Interviewer: The starting design is a 90-residue minibinder against an ABM domain-containing protein from Alphaproteobacteria.

The target sequence is: MTTGSKAEVHVVAVLKARPGKGAALLEALEAIIPAVRREDGCIRYELTVDRADADRAVMLEVWRDEAALGRHETAAPFVSLAACFDELLAEPVALLKLQHRM

The binder starts as: SIESMKRELEILIAAARKARRAGKTDLARAFGFIAYLMRRYIATGDKDFLDILEISGKEFKKVAENMSPKDAALLRKHIAIAERLVKELQ

Modelled complex:
Amino acid sequence: MTTGSKAEVHVVAVLKARPGKGAALLEALEAIIPAVRREDGCIRYELTVDRADADRAVMLEVWRDEAALGRHETAAPFVSLAACFDELLAEPVALLKLQHRM
Amino acid sequence: SIESMKRELEILIAAARKARRAGKTDLARAFGFIAYLMRRYIATGDKDFLDILEISGKEFKKVAENMSPKDAALLRKHIAIAERLVKELQ
């Protein structure tokens, strides 16, 4: 079924770890995944890692609508993770909010 | 101003690190998340991060009720600074 809703928000978030923090970043991301997947409106929440750069993690997300994404952004799992970004990330999160087309 | 937010961001980063070393998990989380939102706004100009900061400040005031008087006062001080900066930038 490829009927992607126009309300759905696709997110690509690129997280580049500081030198020596790659494993800690992946552990922190992995720790919240079960809780995030149980959030109302979470359709997809997947952790991937750049095959050419083990320190570059990419979250692939789909949210039912903007409201679901908004609730996620203030929910405890994400708040706990993002509170550590200054210690874990070499640069600010690169985030794209995308509309599905095909 | 953006320069004022950049100065506060540096203070919050240091405060979050100090709280983490002291094992003050809730305090470190509050400082770290406020810092995250400021950095996102500074990097993107997206005022949605200012809206999230306002909402998060209300939640962190509730969290402060469960801290020592000294830690609560410090957190409330930085929440107030964040609220003032949000008003200036919206």
């Amino acid at each position: 079924m490829t009927t992607g809703s126009k309300a759905e928000v696709h997110v690509v978030a690129v997280l580049k770890a500081r030198p020596g923090k790659g494993a800690a970043l992946l552990e922190a991301l992995e720790a919240i995944i079960p809780a995030v997947r149980r959030e109302d409106g979470c359709i997809r929440y997947e952790l991937t890692v750049d095959r050419a750069d083990a320190d570059r993690a990419v979250m692939l997300e789909v949210w039912r609508d903007e409201a679901a994404l908004g609730r996620h952004e203030t929910a405890a799992p994400f708040v706990s993770l993002a509170a550590c970004f200054d210690e874990l990330l070499a640069e600010p999160v690169a985030l794209l909010k995308l509309q599905h087309r095909m | 101003s953006i320069e004022s937010m950049k100065r506060e961001l540096e203070i919050l980063i240091a405060a979050a690190r100090k709280a983490r070393r002291a094992g003050k998990t809730d305090l470190a989380r509050a400082f770290g998340f406020i810092a995250y939102l400021m950095r996102r706004y500074i990097a993107t100009g997206d005022k949605d991060f200012l809206d999230i900061l306002e909402i998060s400040g209300k939640e962190f005031k509730k969290v402060a009720e469960n801290m020592s008087p000294k830690d609560a006062a410090l957190l409330r001080k930085h929440i107030a600074i964040a609220e003032r900066l949000v008003k200036e930038l919206q």

How does it sit on the target?

Designer: All structures and outcomes here are computed predictions, plausible but untested by measurement. The binder's second helix supplies most of the interface. Its Arg29 lies against target Val79, Ser80 and Ala83, while its Phe33 and Tyr36 cover a hydrophobic patch around target Phe78 and Ala82. Further along, its Arg39 forms a salt bridge with target Asp86, and its Arg40 hydrogen-bonds to the backbone of target Val93.

From the binder's first helix, Ile13 and Arg17 also meet Asp86, and Arg20 pairs with target Glu87. From the third, Ile52 rests against target Glu73.

Interviewer: What does p.Leu12Ala + p.Arg29Thr do?

Designer: It is predicted to bind far more tightly and becomes the incumbent, the design that new variants build on and are compared with. Binder position 12, in the first helix, has no lasting target contact with either side chain. Thr29 keeps touching target Val79 and Ala83 but gives up Ser80, hydrogen bond included, while binder Arg20 gains a hydrogen bond to the Ala83 backbone. A shorter residue at 29 may let the helices settle together, but neither mutation can take the credit alone.

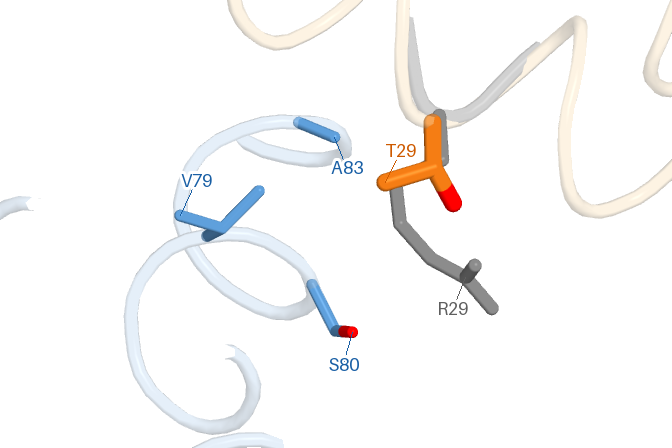
The p.Arg29Thr mutation beside target Val79, Ser80 and Ala83, with the old side chain gray, the new one orange and target residues blue. The close-ups each come from a single predicted structure, whose polar contacts are dashed; some don't hold up in repeat predictions, and the text doesn't count them.

Interviewer: And p.Phe33Met, in the second helix?

Designer: That ranks far lower, so the incumbent stays. Binder Phe33 sits against target Phe78, Val79 and Ala82, and with methionine the binder has no reliable placement. Methionine is hydrophobic too, which suggests that this patch needs the broad, rigid face of a ring.

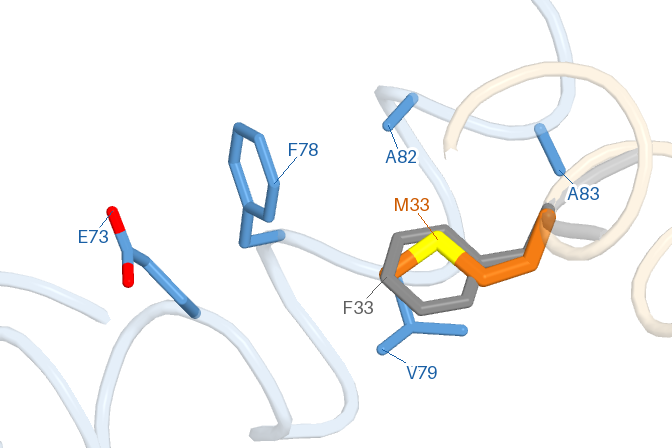
The p.Phe33Met variant laid onto the incumbent's pose, near target Glu73, Phe78, Val79, Ala82 and Ala83.

Interviewer: How does p.Thr29Val + p.Gly32Met fare?

Designer: The modelled interaction gets much weaker, and neither mutation is kept. In the incumbent, Thr29 contacts target Val79 and Ala83, and Gly32, a helical turn along, just grazes target Ala82 and Ala83. The variant's docking is uncertain. Valine is about the size of threonine, so I suspect crowding by methionine, although the pair does not separate the two effects.

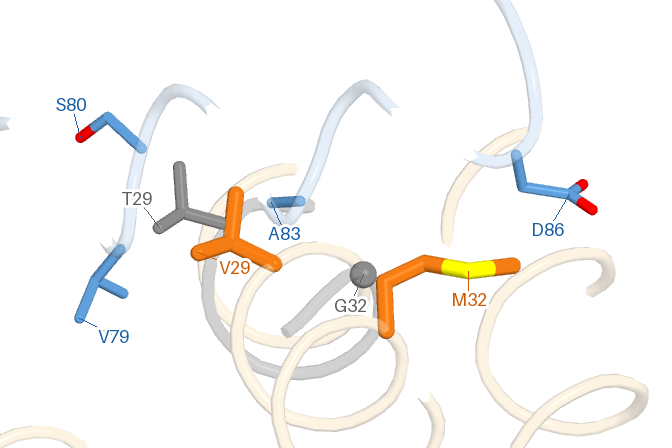
The p.Thr29Val + p.Gly32Met mutations with target Val79, Ser80, Ala83 and Asp86.

Interviewer: What about p.Gly32Tyr alone?

Designer: The predicted effect is strongly negative, so glycine stays. Tyrosine does make contact with target Ala83 and Asp86, but binder Arg39 loses its salt bridge to that aspartate. The ring probably intrudes on a useful charge pair, a reminder that added contact can cost more than it brings.

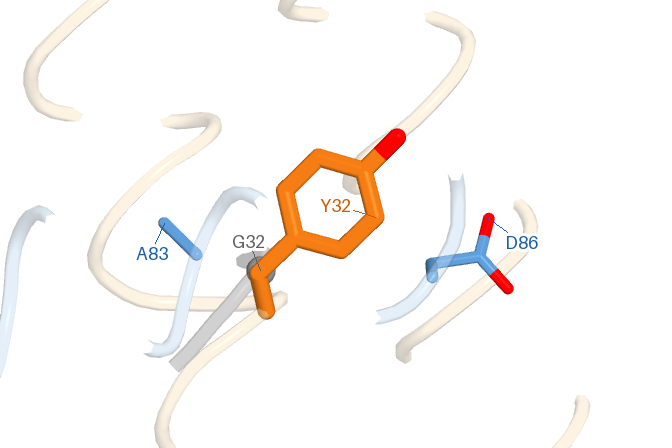
The p.Gly32Tyr mutation next to target Ala83 and Asp86.

Interviewer: In the third helix, what happens with p.Ile52Arg?

Designer: It ranks about level with the incumbent and is not adopted. Arginine lies against target Glu73 as isoleucine does and adds a salt bridge, while binder Arg20 loses its close packing with target Glu87. These changes may offset each other, or the new bridge may be worth little, as is common where water competes for the charges.

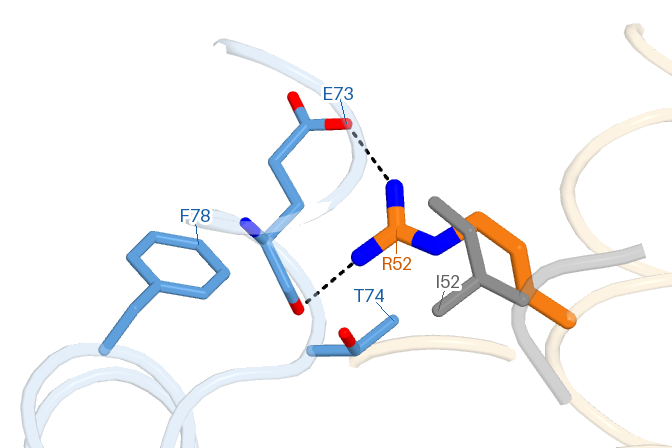
The p.Ile52Arg mutation with target Glu73, Thr74 and Phe78.

Interviewer: And p.Thr29Tyr + p.Ile52Lys?

Designer: Predicted binding is essentially unchanged, and the incumbent stands. Binder Tyr29 keeps target Ala83 and trades Val79 for Ser80. Binder Lys52 forms a salt bridge with target Glu73 and also reaches Gly70 and Thr74. However, binder Asp48 now sits near Glu73, and repulsion between those acids could cancel any gain.

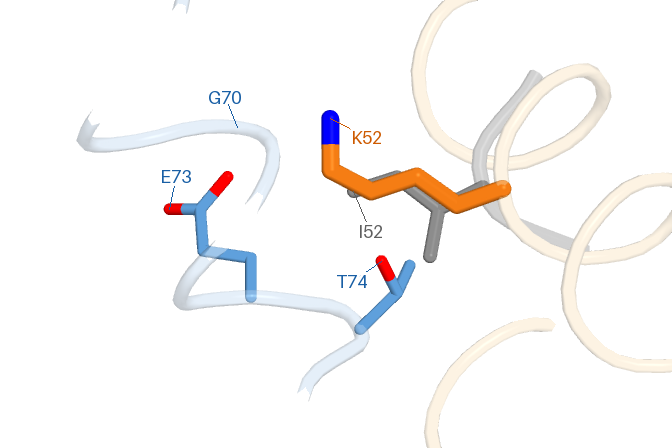
The p.Ile52Lys mutation beside target Gly70, Glu73 and Thr74.

Interviewer: What comes of p.Phe33Ala + p.Tyr36Glu?

Designer: This variant is predicted to bind far more weakly and is dropped. The two binder rings together cover target Phe78, Val79, Ala82 and Phe85, and without them no convincing complex emerges. Alanine presumably leaves a gap, while glutamate brings a charge to a nonpolar surface, though their shares of the loss are unknown.

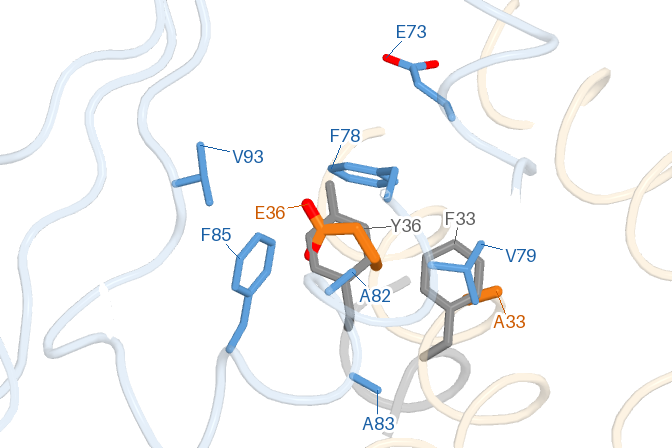
The p.Phe33Ala + p.Tyr36Glu mutations facing the target surface around Phe78, Val79, Ala82 and Phe85.

Interviewer: How does p.Gly32Val compare?

Designer: It ranks much lower, so the incumbent is unchanged. Where glycine skims target Ala82 and Ala83, valine leaves the binding arrangement unresolved. Taken with tyrosine and the methionine-containing pair, this suggests that the helices approach too closely here to accommodate even a modest branched side chain comfortably.

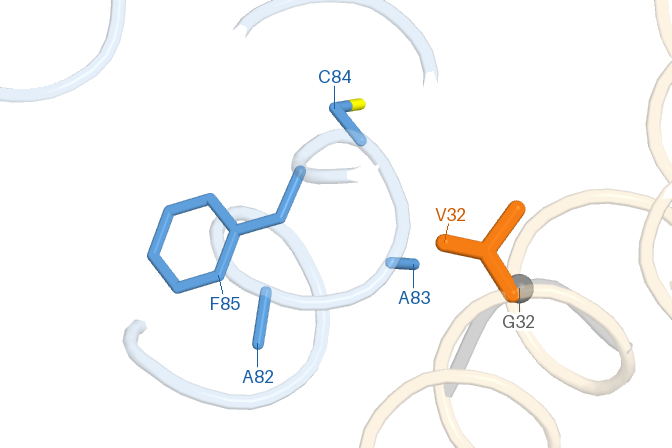
The p.Gly32Val variant superimposed on the incumbent's pose, with target Ala82, Ala83, Cys84 and Phe85.

Interviewer: What does p.Lys18Glu + p.Phe33Tyr give?

Designer: The predicted effect is neutral, and the pair is not carried forward. Binder position 18, in the first helix, makes no sustained target contact with either charge. Tyr33 preserves the ring's contacts with target Phe78, Val79 and Ala82 and adds a hydrogen bond to the Glu73 backbone, while binder Ile52 loses touch with Glu73. That fits the idea that the ring is what matters at 33.

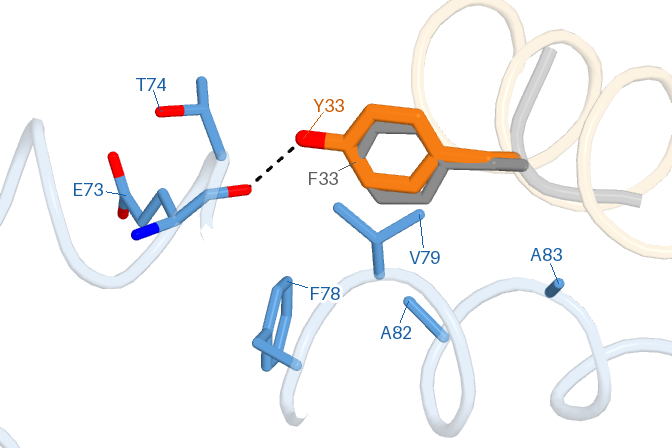
The p.Phe33Tyr mutation among target Glu73, Thr74, Phe78, Val79, Ala82 and Ala83.

Interviewer: And p.Arg20Tyr + p.Phe33Leu?

Designer: Here the modelled interaction weakens sharply, and both are discarded. The binder cannot be placed with any certainty. Tyrosine lacks the charge that Arg20 offers target Glu87, and leucine lacks the flat ring that Phe33 presents to target Phe78, Val79 and Ala82. Either loss, or both, could be responsible.

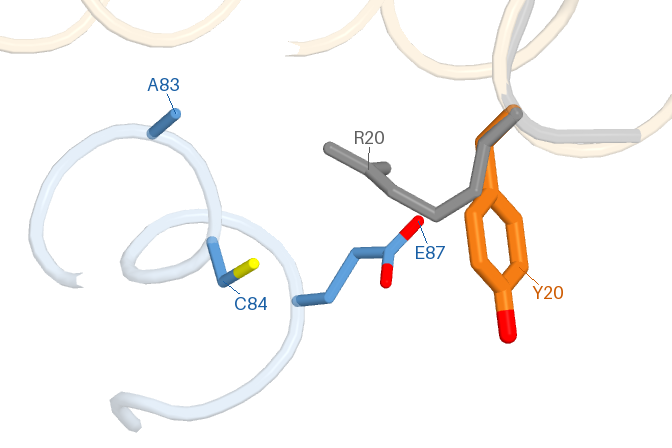
The p.Arg20Tyr mutation laid onto the incumbent's pose, near target Ala83, Cys84 and Glu87.

Interviewer: What about p.Arg20Lys?

Designer: The ranking hardly moves, so arginine remains. Lysine retains the salt bridge with target Glu87, but loses arginine's snug fit against it and the hydrogen bond to the target's Ala83 backbone. The binder also shifts position. I infer that positive charge matters more here than those extra contacts.

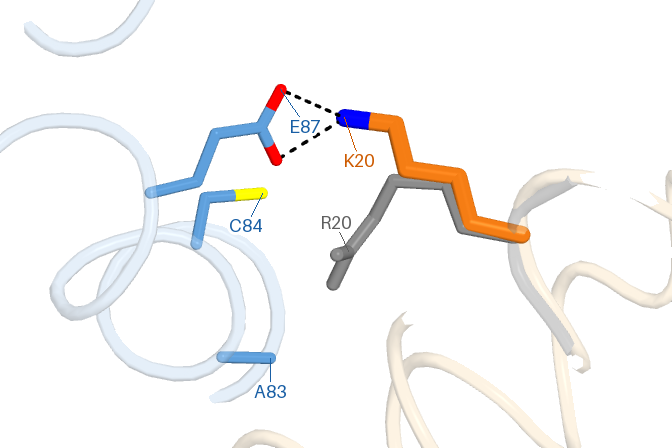
The p.Arg20Lys mutation with target Ala83, Cys84 and Glu87.

Interviewer: How does p.Ile52Leu turn out?

Designer: It has a large negative predicted effect and is set aside. The binder moves on the target, so that Leu52 meets target Cys84, whereas Ile52 meets Glu73. The contacts do not explain why so small a change does this when the variants carrying arginine or lysine hold level.

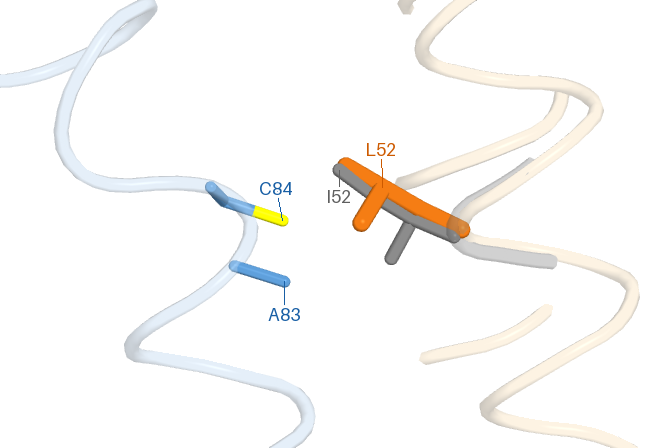
The p.Ile52Leu mutation near target Ala83 and Cys84, with the old binder laid onto the new pose.

Interviewer: Further along the third helix, what does p.Phe60Leu do?

Designer: It is predicted to bind more weakly, so Phe60 stays. That binder ring reaches target Val79, while leucine makes no consistent contact, probably because it is too short. Binder Arg20 also loses its packing against target Glu87, but that happens with p.Ile52Arg too, at no net cost.

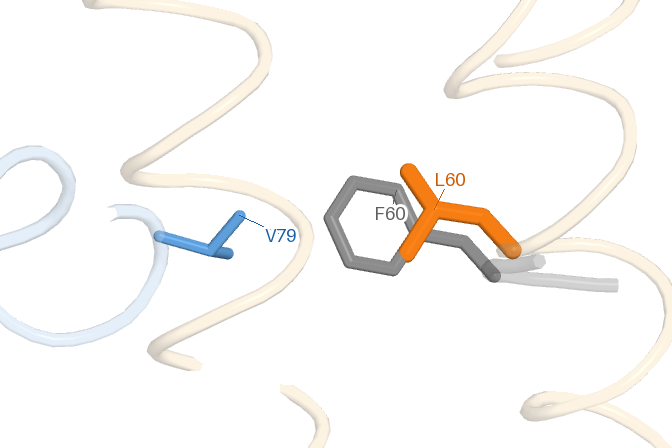
The p.Phe60Leu mutation beside target Val79.

Interviewer: And p.Tyr36Val?

Designer: That variant ranks far below the incumbent and is not kept. Binder Tyr36 spans target Phe78, Ala82 and Phe85, and with valine there is no dependable binding geometry. This single mutation shows that position 36 matters in its own right. Valine likely cannot cover the patch, and its branching near the backbone is also less suited to a helix.

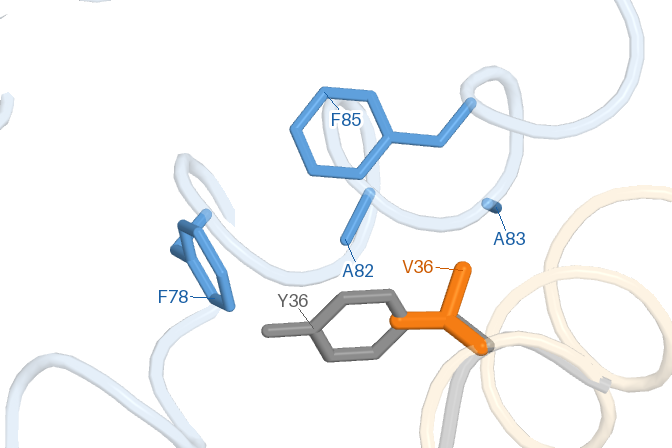
The p.Tyr36Val variant overlaid on the incumbent's pose, with target Phe78, Ala82, Ala83 and Phe85.

Interviewer: What happens with p.Arg20Val + p.Gly32Tyr?

Designer: Predicted binding is much weaker, and the incumbent holds. The complex is too uncertain for new contacts to be read. Valine cannot reproduce Arg20's bonds to target Glu87 and Ala83, and tyrosine adds bulk where Gly32 lies close to target Ala82 and Ala83. Since p.Gly32Tyr is very unfavorable alone, this says little about valine at 20.

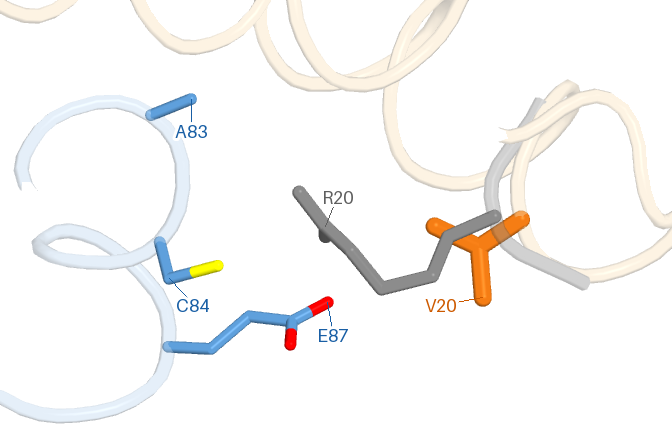
The p.Arg20Val mutation placed on the incumbent's pose, beside target Ala83, Cys84 and Glu87.

Interviewer: What about p.Ile2Leu, at the start of the first helix?

Designer: The modelled interaction stays about the same, and isoleucine is retained. Neither side chain engages the target steadily. Binder Arg20 again loses its close fit against target Glu87, a further sign that this packing is dispensable.

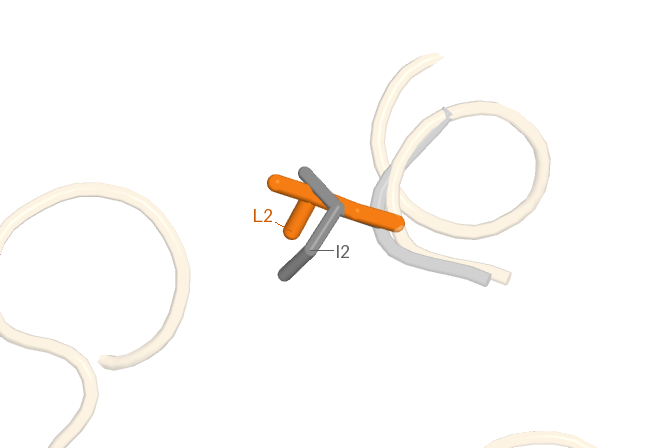
The p.Ile2Leu mutation, with no target residue near enough to draw.

Interviewer: And p.Arg40Ser, in the second helix?

Designer: It ranks higher and becomes the incumbent. Although binder Arg40 hydrogen-bonds to the target in the starting design, by this stage it only brushes target Val93 and Leu95. Serine has no persistent target contact, so the contacts offer no clear explanation. Removing a long, flexible, charged side chain with no good partner may help.

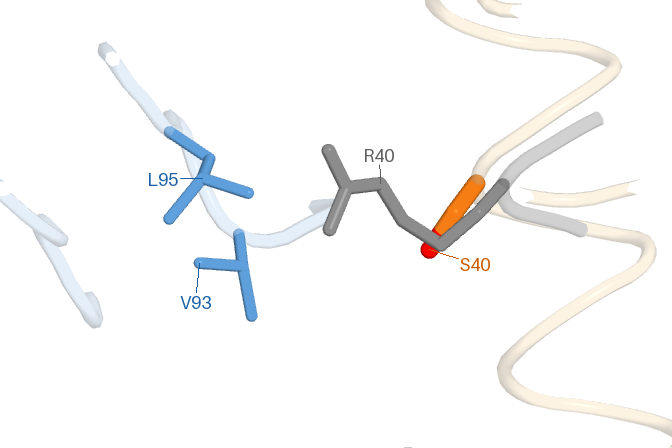
The p.Arg40Ser mutation near target Val93 and Leu95.

Interviewer: Which design ranks highest overall?

Designer: The one carrying p.Leu12Ala + p.Arg29Thr + p.Arg40Ser. It is predicted to bind far more tightly than the start, and its interface is modelled with confidence. Alongside the central aromatic contacts, binder Arg39 and Ala43 rest against target Pro92, and binder Asp48 forms a salt bridge with target Lys97.

Its sequence is: SIESMKRELEIAIAAARKARRAGKTDLATAFGFIAYLMRSYIATGDKDFLDILEISGKEFKKVAENMSPKDAALLRKHIAIAERLVKELQ

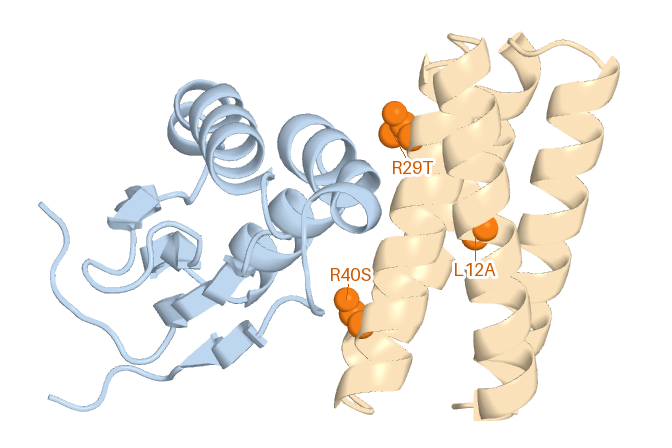
The whole final complex, with the target pale blue, the binder pale orange and side chains that differ from the start as orange spheres.

Interviewer: So what does this target want from a binder?

Designer: The predictions favor aromatic rings over the target's Phe78, Val79, Ala82 and Phe85. On the binder, that means phenylalanine at 33, where tyrosine also appears tolerated, tyrosine at 36 and phenylalanine at 60. They favor glycine at 32, where space seems tight. Beside this patch, the target's acids are best met by positive charges: binder Arg17 and Arg39 for Asp86, and arginine or lysine at 20 for Glu87, although 17 and 39 are never varied here.

At the binder's edges, serine is preferred to arginine at 40, and Thr29 with Ala12 is favored as a pair. Extra salt bridges from position 52 bring no clear predicted gain. The changes to avoid, by these predictions, are bulk at 32, loss of the rings at 33, 36 or 60, and leucine at 52, however conservative that swap looks.